The binder covers a mostly helical patch on a SAM domain-containing protein from Eumetazoa, where small and nonpolar side chains lie beside charged ones and a short loop offers exposed backbone. Every statement about binding here is inferred from computed structures, and nothing has been measured.

The target sequence: MASSGSDMSFWIGFFKEAGIPAGDAANYAVTFSDNRITRSMLLDLNKEYLNDMGITILGDVIAILKHSKTVFNQVPE

The starting antibody Fv: VH: DVKLQESGGGLVQPGGSLKLSCAASGFTFSSSSMSWVRQTPEKRLEWVAYIAKYFGRTYYPDTVKGRFTISRDNAKNTLYLQMNSLKEDTAMYYCARVSRLSPYSTIMDVWGAGTTVTVSS VL: DIQMTQSPSSLSASLGGKVTITCKASQDLYENLAWYQHKPGKGPRLLIHYHSKLAPGIPSRFSGSGSGRDYSFSISNLEPEDIATYYCLQDAAEDTFGGGTKLEIK

Predicted structure:
């Protein structure tokens, strides 16, 4: 069962903003939702966790980790 | 005020080339992803290029891939679209800023007024 | 690609009336659906994002709704300035637009 629409829309936007190809962004959003990744976990993400979730394209991994730091630093409000 | 202004459109022969510019002001250009969208003579809107704010990553639909190149010069606050091997590409071309309007929405929120490209013998 | 079917392609309505335009997607959009207004000589104007959220500065007589594959857009209390073509856009994957709806006020 897919996560709620708000979880999916958040992650789709996150990955597209990170510069992930739009077709892959939706698939990555399903993966994060299915693995119960939350916004509060963004600084705890690493290459090993992303690889465990099947996100293995190095350019995507680098972009996701860069964007995770940017989004987390904006979160306090 | 956020403003986008396209320029560089014109009449061009089939097989020719043209480079469009989009001047941006009123926001931090280097922190925004940008797109080009065109309106055909049939009034259809079609996305044609995207450039990410990170690492200069670019994406295109199959209809223009290999012929069009999106680029940016952050020092000049300018977005570009190089169009080569022109064919069924007659349209009004718009640049657009991609913005995060909420945690759930990242969308093209500001568009320019457009510049016309006509491909004709 | 996600195909967007927008209906109707044109309509005519009276001042002060209400119109409704629909978009149907070929797959679930997870509410990643926007509505744009387009007038000749200007760039498209964002009206609604995330299926139902008003863009900044857009009056509440514009509204959106829907989920899954089926979305609607309405304009209440039609004014002469509403003469335009309206487009839906899905942003759940590679951006695709509906075919547009030309609105005339009689």
């Amino acid at each position: 069962m897919a996560s709620s629409g708000s979880d999916m829309s958040f992650w789709i936007g996150f990955f597209k903003e990170a510069g992930i190809p739009a077709g892959d962004a939706a698939n990555y959003a399903v993966t994060f939702s299915d693995n119960r990744i939350t916004r509060s976990m963004l600084l705890d993400l690493n290459k090993e966790y992303l690889n465990d979730m099947g996100i293995t394209i190095l350019g995507d991994v680098i972009a996701i980790l860069k964007h995770s730091k940017t989004v987390f630093n904006q979160v306090p409000e | 005020d956020v403003k986008l202004q396209e320029s560089g459109g014109g009449l061009v022969q089939p097989g020719g080339s043209l480079k469009l510019s989009c001047a941006a002001s009123g926001f931090t250009f280097s922190s925004s992803s940008m797109s080009w969208v065109r309106q055909t003579p049939e009034k259809r809107l079609e996305w044609v290029a995207y450039i990410a704010k990170y690492f200069g990553r670019t994406y295109y639909p199959d209809t223009v891939k290999g012929r069009f190149t999106i680029s940016r010069d952050n020092a000049k606050n300018t977005l570009y679209l190089q169009m080569n091997s022109l064919k069924e590409d007659t349209a009004m071309y718009y640049c657009a800023r991609v913005s995060r309007l909420s945690p759930y929405s990242t969308i093209m929120d500001v568009w320019g007024a457009g510049t016309t490209v006509t491909v004709s013998s | 690609d996600i195909q967007m079917t927008q209906s109707p392609s044109s309509l005519s309505a009276s001042l002060g009336g209400k119109v409704t335009i629909t978009c149907k997607a070929s797959q679930d959009l997870y509410e990643n659906l926007a509505w744009y207004q387009h007038k000749p000589g200007k760039g498209p104007r964002l009206l609604i994002h995330y299926h139902s959220k008003l863009a900044p500065g857009i009056p509440s007589r514009f509204s959106g709704s829907g989920s899954g594959r089926d979305y609607s857009f309405s304009i209440s209390n039609l004014e002469p300035e509403d003469i335009a073509t309206y487009y839906c856009l899905q942003d759940a994957a590679e951006d695709t637009f509906g075919g547009g709806t030309k609105l005339e006020i009689k």

The patch runs along the target helix bearing S9, I12, K16 and E17, through the G19 to P21 loop, and onto a second helical stretch from G59 to V71. Binder residues are marked VH or VL, and unmarked residues belong to the target. Numbering is sequential along each chain and follows no antibody scheme.

## VH T106 and VL N32

VH T106 grazes target G13 and E17, while VL N32 rests on S9. What follows from VH T106->V together with VL N32->L?

The pair is expected to enhance affinity, and this variant becomes the parent sequence. The valine settles against G13 and E17, and both the leucine and nearby VL Y30 reach I12. Nonpolar side chains probably suit this helix face, though neither replacement is tested alone.

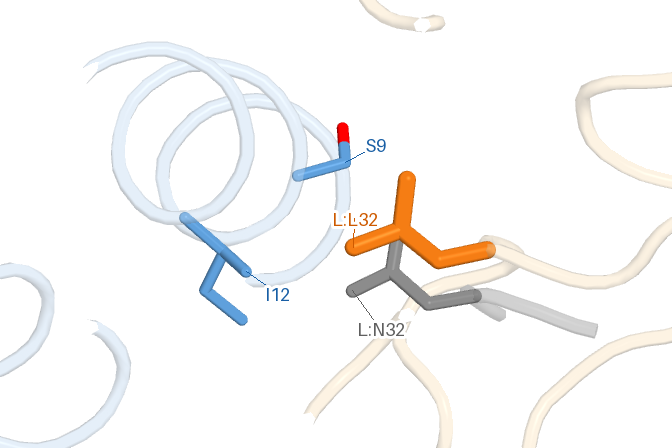
VL N32->L beside target S9 and I12, with the old side chain gray, the new one orange and target residues blue. Each close-up shows one of several predicted models, with close polar atoms joined by dashes; only those that persist from model to model count as bonds in the text.

## VH V106 and VL Y30

VH V106 covers target G13 and E17, and VL Y30 lies across M8, S9 and I12. How do VH V106->A and VL Y30->L fare?

The variant is predicted to bind much more weakly. Alanine loses G13. Leucine keeps M8 and makes a backbone hydrogen bond to S9 but loses I12, while VL Y50 slips off S9. Both smaller side chains seem to cover the helix less well.

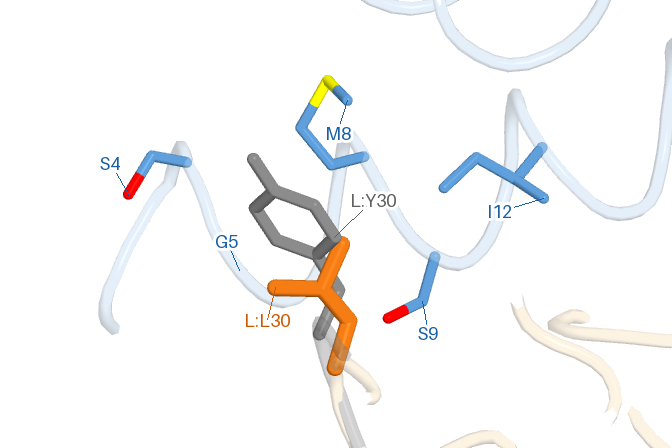
VL Y30->L near target M8, S9 and I12.

## VL Y30 alone

What does VL Y30->L do by itself, removing the ring from target M8, S9 and I12?

It is expected to hurt, though less than the pair. The I12 contact disappears again, as does the hold of VL Y50 on S9. The comparison suggests that VH V106->A carries a cost of its own.

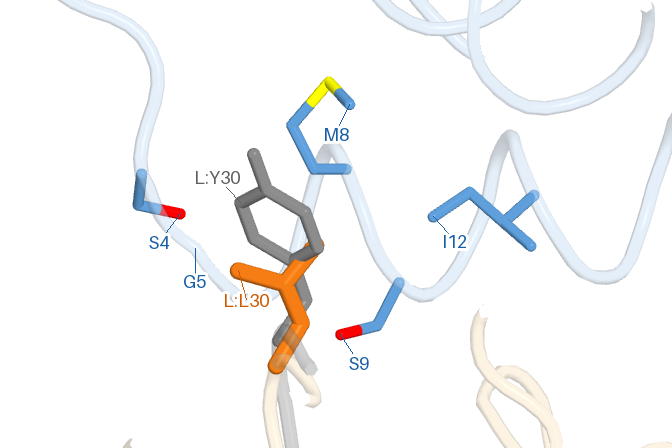
The single replacement VL Y30->L beside target M8, S9 and I12.

## Threonine at VL 30

How does VL Y30->T, with its short polar side chain, compare with tyrosine on target M8, S9 and I12?

The result is a large predicted loss. Threonine only brushes these residues. Tyrosine, leucine and threonine rank in order of size, so reach probably matters here.

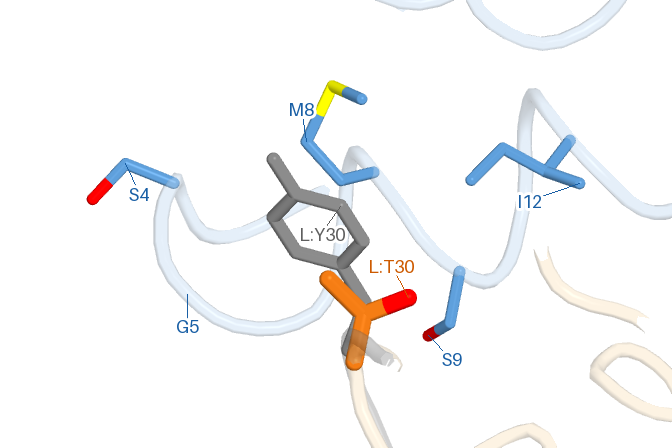
VL Y30->T with target M8, S9 and I12.

## VH T58

VH T58 has no lasting contact with the target. What comes of removing its methyl group through VH T58->S?

The variant is more likely to bind, by the model, and the serine joins the parent sequence. It makes no lasting contact either, so the contacts leave this gain unexplained.

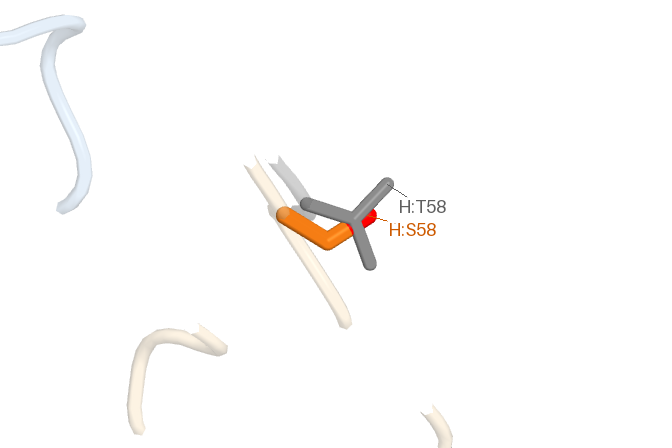
VH T58->S, with no target residue close enough to draw.

## VL E94

VL E94 just reaches target A22. What happens with the nonpolar replacement VL E94->L?

It is expected to reduce affinity. Leucine does sit against A22, but VH Y59 loses its packing and hydrogen bond at G19. The new contact may come at the expense of a more useful one.

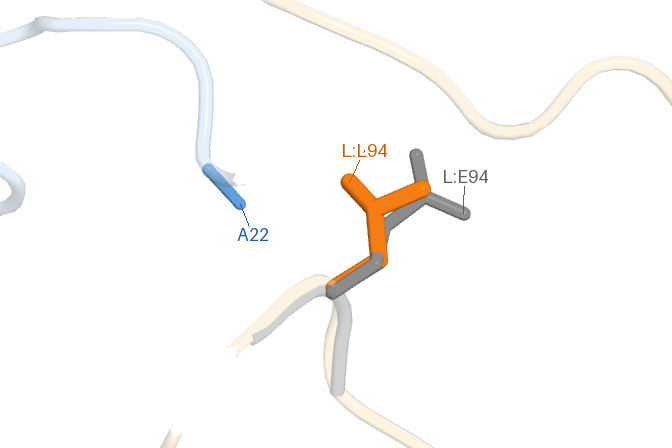
VL E94->L next to target A22.

## VL Y50

VL Y50 leans on target S9 and hydrogen-bonds to it. How does VL Y50->N affect the design?

Predicted binding is about the same, and the parent sequence stays. Asparagine loses touch with the target, and the salt bridge from VL D91 to K16 also goes, suggesting that neither interaction is essential.

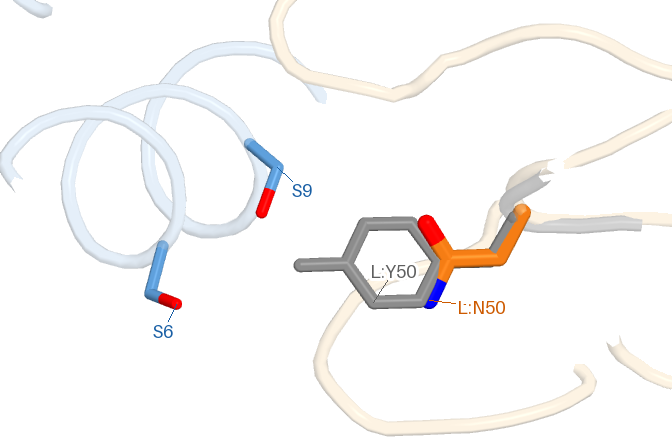
VL Y50->N near target S6 and S9.

## VH Y50 and VH R57

VH Y50 hydrogen-bonds to the backbone of target K16. VH R57 does likewise at G19 and G59 and forms a salt bridge with D60. What do VH Y50->F and VH R57->Q bring?

They bring a predicted loss. Phenylalanine lacks the hydroxyl, glutamine lacks the charge and length, and all those bonds vanish. VH Y59 also loses its bond to G19. Either replacement could be responsible.

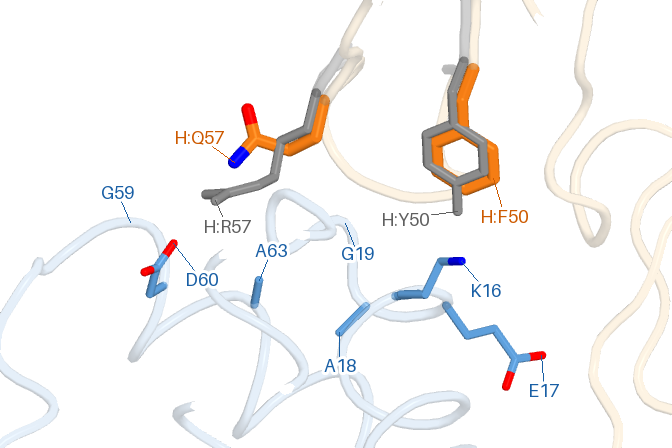
VH R57->Q and VH Y50->F among target K16, G19, G59 and D60.

## VH Y54 and VL E94

VH Y54 lies against target A18, K66 and H67 and hydrogen-bonds to H67 and T70, while VL E94 skims A22. What if VH Y54->R is paired with VL E94->M?

By the model, this variant is far less likely to bind. Arginine reaches H67 and T70 but gives up the ring's packing, a plausible cause. Methionine meets A22 while VH Y59 loses packing at G19, echoing the leucine variant, so both replacements may contribute.

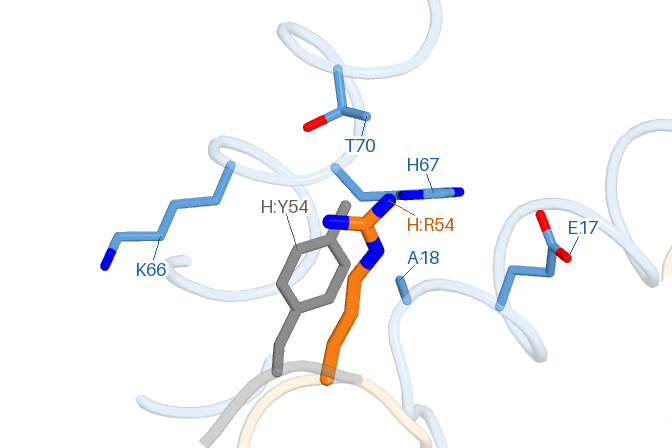
VH Y54->R beside target A18, K66, H67 and T70.

## VH R57 alone

VH R57 links target G19, G59 and D60. What does VH R57->Q do with VH Y50 left in place?

Binding is predicted to weaken. Glutamine merely brushes A18, G19 and A63, so arginine's charge and hydrogen bonds probably matter. This could account for the earlier paired result, leaving the effect of VH Y50->F unsettled.

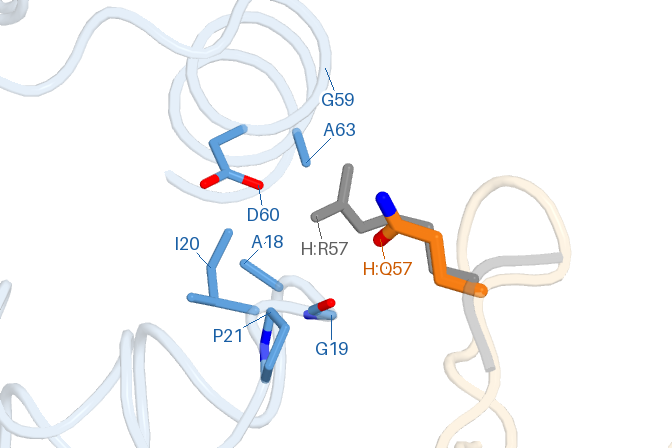
VH R57->Q with target G19, G59, D60 and A63.

## VH R100

VH R100 forms a salt bridge with target E17 and touches V75. How does the aromatic replacement VH R100->F fare?

It is expected to reduce affinity sharply. The ring rests on E17 but cannot balance its charge, which is the likely problem. VH R57 also lets go of G19.

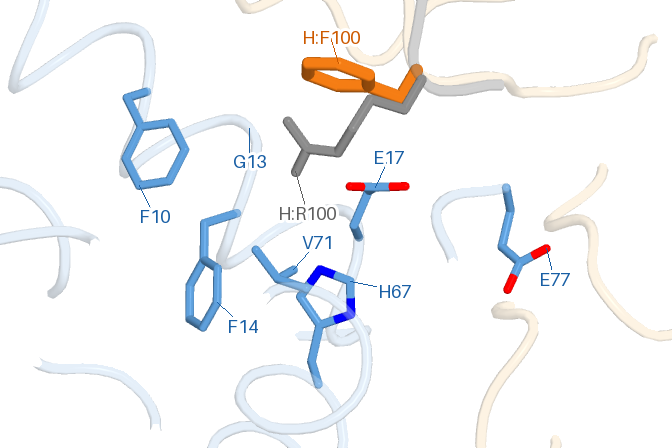
VH R100->F near target F10, F14 and E17.

## VH Y50 and VH A52

VH Y50 bonds to the backbone of target K16, and VH A52 lightly touches G19. What follows from VH Y50->N with VH A52->L?

The predicted loss is large. Asparagine loses contact, and although leucine covers G19, I20 and P21, VH Y54 comes away from K66 and H67. The added bulk may displace the binder's loop, but the two effects cannot be separated.

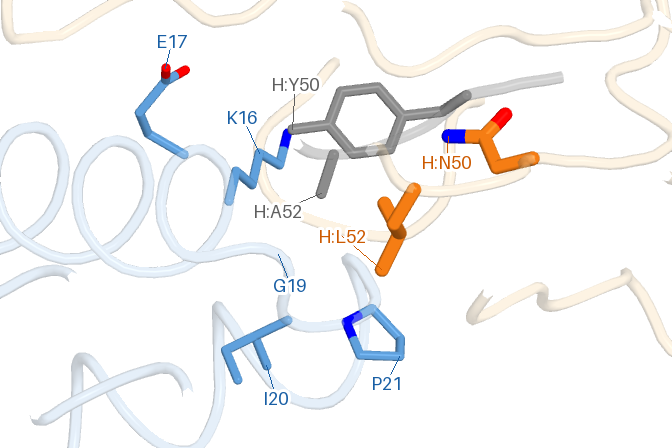
VH A52->L and VH Y50->N beside target K16, G19, I20 and P21.

## VH K53 and VH Y104

VH K53 pairs with target E17, and VH Y104 contacts S6, F10 and R39. What do VH K53->N and VH Y104->M change?

Expected affinity hardly moves, and neither is kept. The lysine's salt bridge disappears, and methionine lies on S6 and S9. VH R100 may be partner enough for E17.

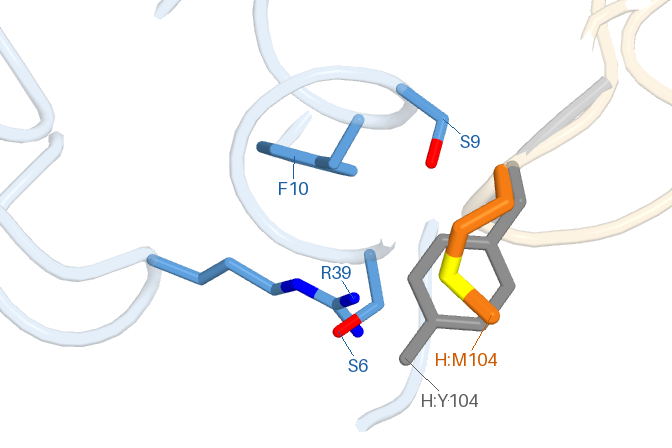
VH Y104->M with target S6, S9, F10 and R39.

## VH F55 and VL Y30

VH F55 sits on target I62 and K66, and VL Y30 on M8 and I12. How does the design respond to VH F55->P with VL Y30->R?

The combination is expected to hurt. Proline makes no lasting contact, and arginine, like leucine before it, misses I12. VH Y54 also loses its bond to T70. Removing either ring could explain the result.

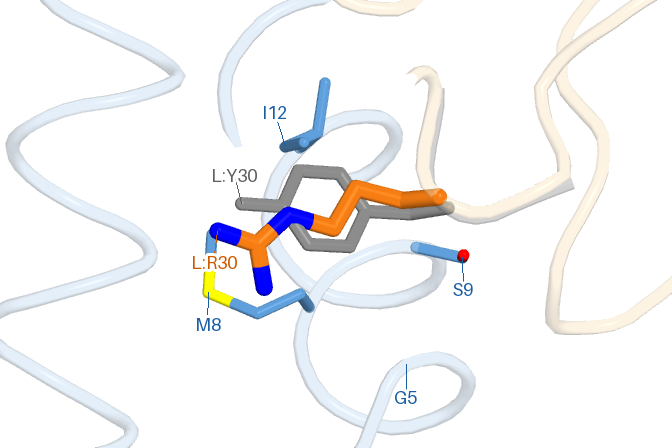
VL Y30->R near target M8, S9 and I12.

## VH R57 and VL D95

VH R57 forms a salt bridge with target D60, as VL D95 does with K16. What happens when VH R57->K and VL D95->E change the shapes but keep the charges?

The variant is far less likely to bind, by the model. No reliable arrangement of the complex emerges, so new contacts cannot be read. Charge alone seems insufficient at one or both positions.

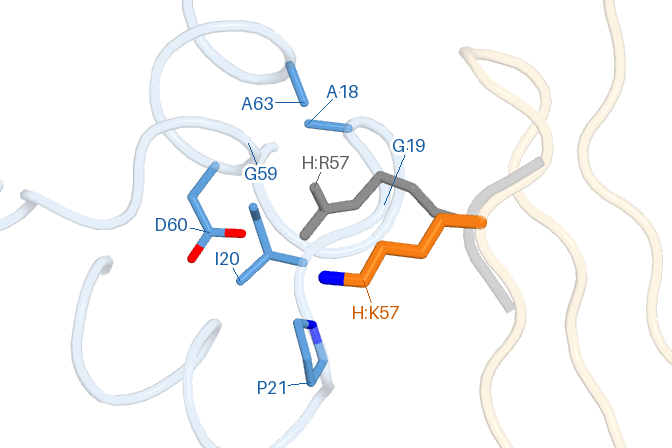
VH R57->K, laid onto the parent sequence's pose, near target G19, G59 and D60.

## VL E31 and VL Y50

VL E31 grazes target G5, and VL Y50 bonds to S9. What comes of VL E31->K with VL Y50->E?

Much weaker binding is predicted. Neither new side chain holds the target. Since asparagine at VL 50 loses S9 without evident cost, the altered charges are a likelier cause, though the contacts do not show how.

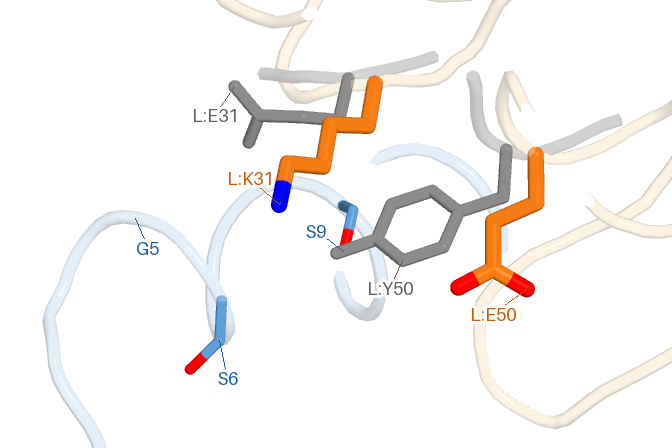
VL Y50->E and VL E31->K beside target G5, S6 and S9.

## VH Y104 and VL A93

VH Y104 touches target S6, F10 and R39, while the backbone of VL A93 bonds to K16. How do VH Y104->E and VL A93->G fare?

Predicted affinity is essentially unchanged, so the parent sequence stands. Glutamate rests on S9, and glycine keeps the K16 bond, which needs no side chain. VH 104 again appears tolerant.

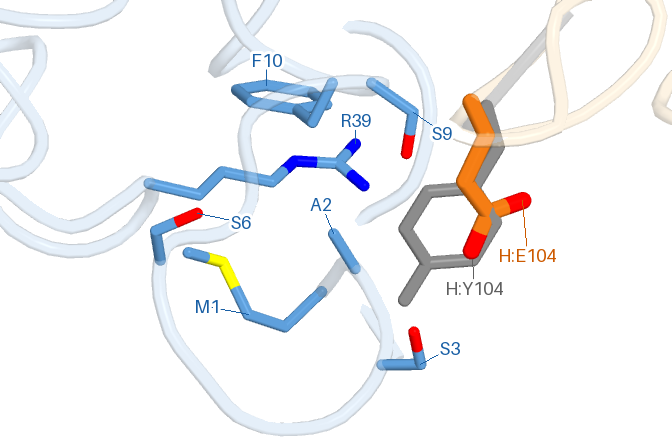
VH Y104->E near target S6, S9, F10 and R39.

## VL D91 and VL A93

Both residues hydrogen-bond to target K16 through their backbones, and VL D91 adds a salt bridge. What is the effect of VL D91->T with VL A93->G?

The variant is predicted to bind more tightly, and both replacements are kept. The backbone bonds persist, while the salt bridges from VL D91 to K16 and from VH K53 to E17 go. VL D95 may satisfy the charge of K16 by itself, but the contacts do not explain the gain, and neither replacement is isolated.

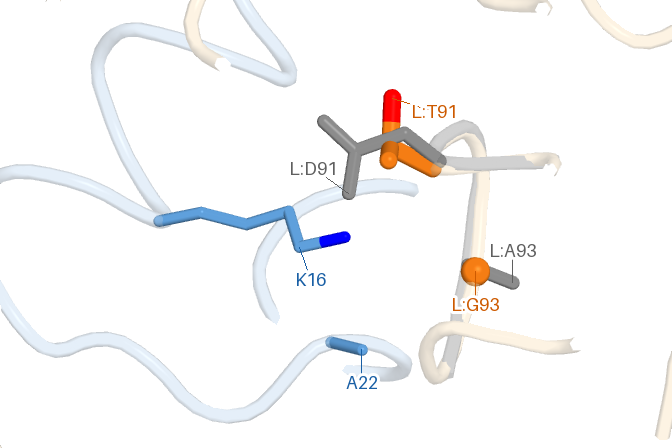
VL D91->T and VL A93->G with target K16 and A22.

## What the target wants

This last variant is the best overall and is predicted to bind far more tightly than the start. It carries VH T58->S, VH T106->V, VL N32->L, VL D91->T and VL A93->G.

Its sequence: VH: DVKLQESGGGLVQPGGSLKLSCAASGFTFSSSSMSWVRQTPEKRLEWVAYIAKYFGRSYYPDTVKGRFTISRDNAKNTLYLQMNSLKEDTAMYYCARVSRLSPYSVIMDVWGAGTTVTVSS VL: DIQMTQSPSSLSASLGGKVTITCKASQDLYELLAWYQHKPGKGPRLLIHYHSKLAPGIPSRFSGSGSGRDYSFSISNLEPEDIATYYCLQTAGEDTFGGGTKLEIK

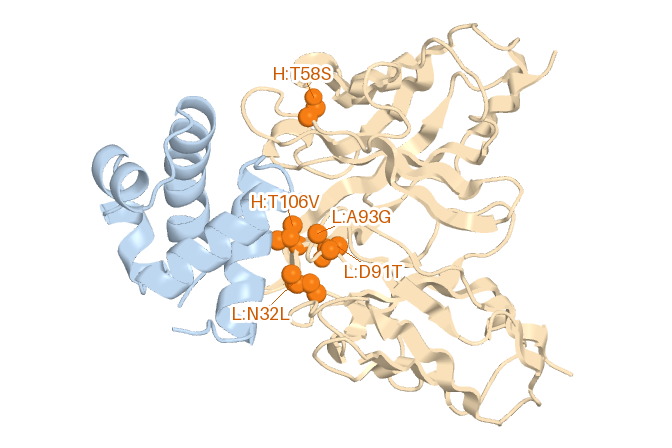
The final complex, with the target pale blue, the binder pale orange and side chains that differ from the start as orange spheres.

The predictions favor broad coverage of the target helix from M8 to E17, with tyrosine at VL 30 and the nonpolar pair VL L32 and VH V106. They also favor a partner for each central charge: VH R100 for E17, VH R57 for D60, and VL D95 for K16, supported by backbone bonds from VL 91 and VL 93. The aromatic VH Y54 and VH F55 cover the second helical stretch, and VH Y50 bonds to the K16 backbone, though the evidence for these three comes from paired replacements. VH 53 and VH 104 appear more forgiving.

The predictions argue against shrinking VL Y30 or VH V106, giving up either arginine, or combining lysine at VL 31 with glutamate at VL 50. They also disfavor bulky nonpolar side chains at VH 52 or VL 94, where new contacts come with the loss of established ones.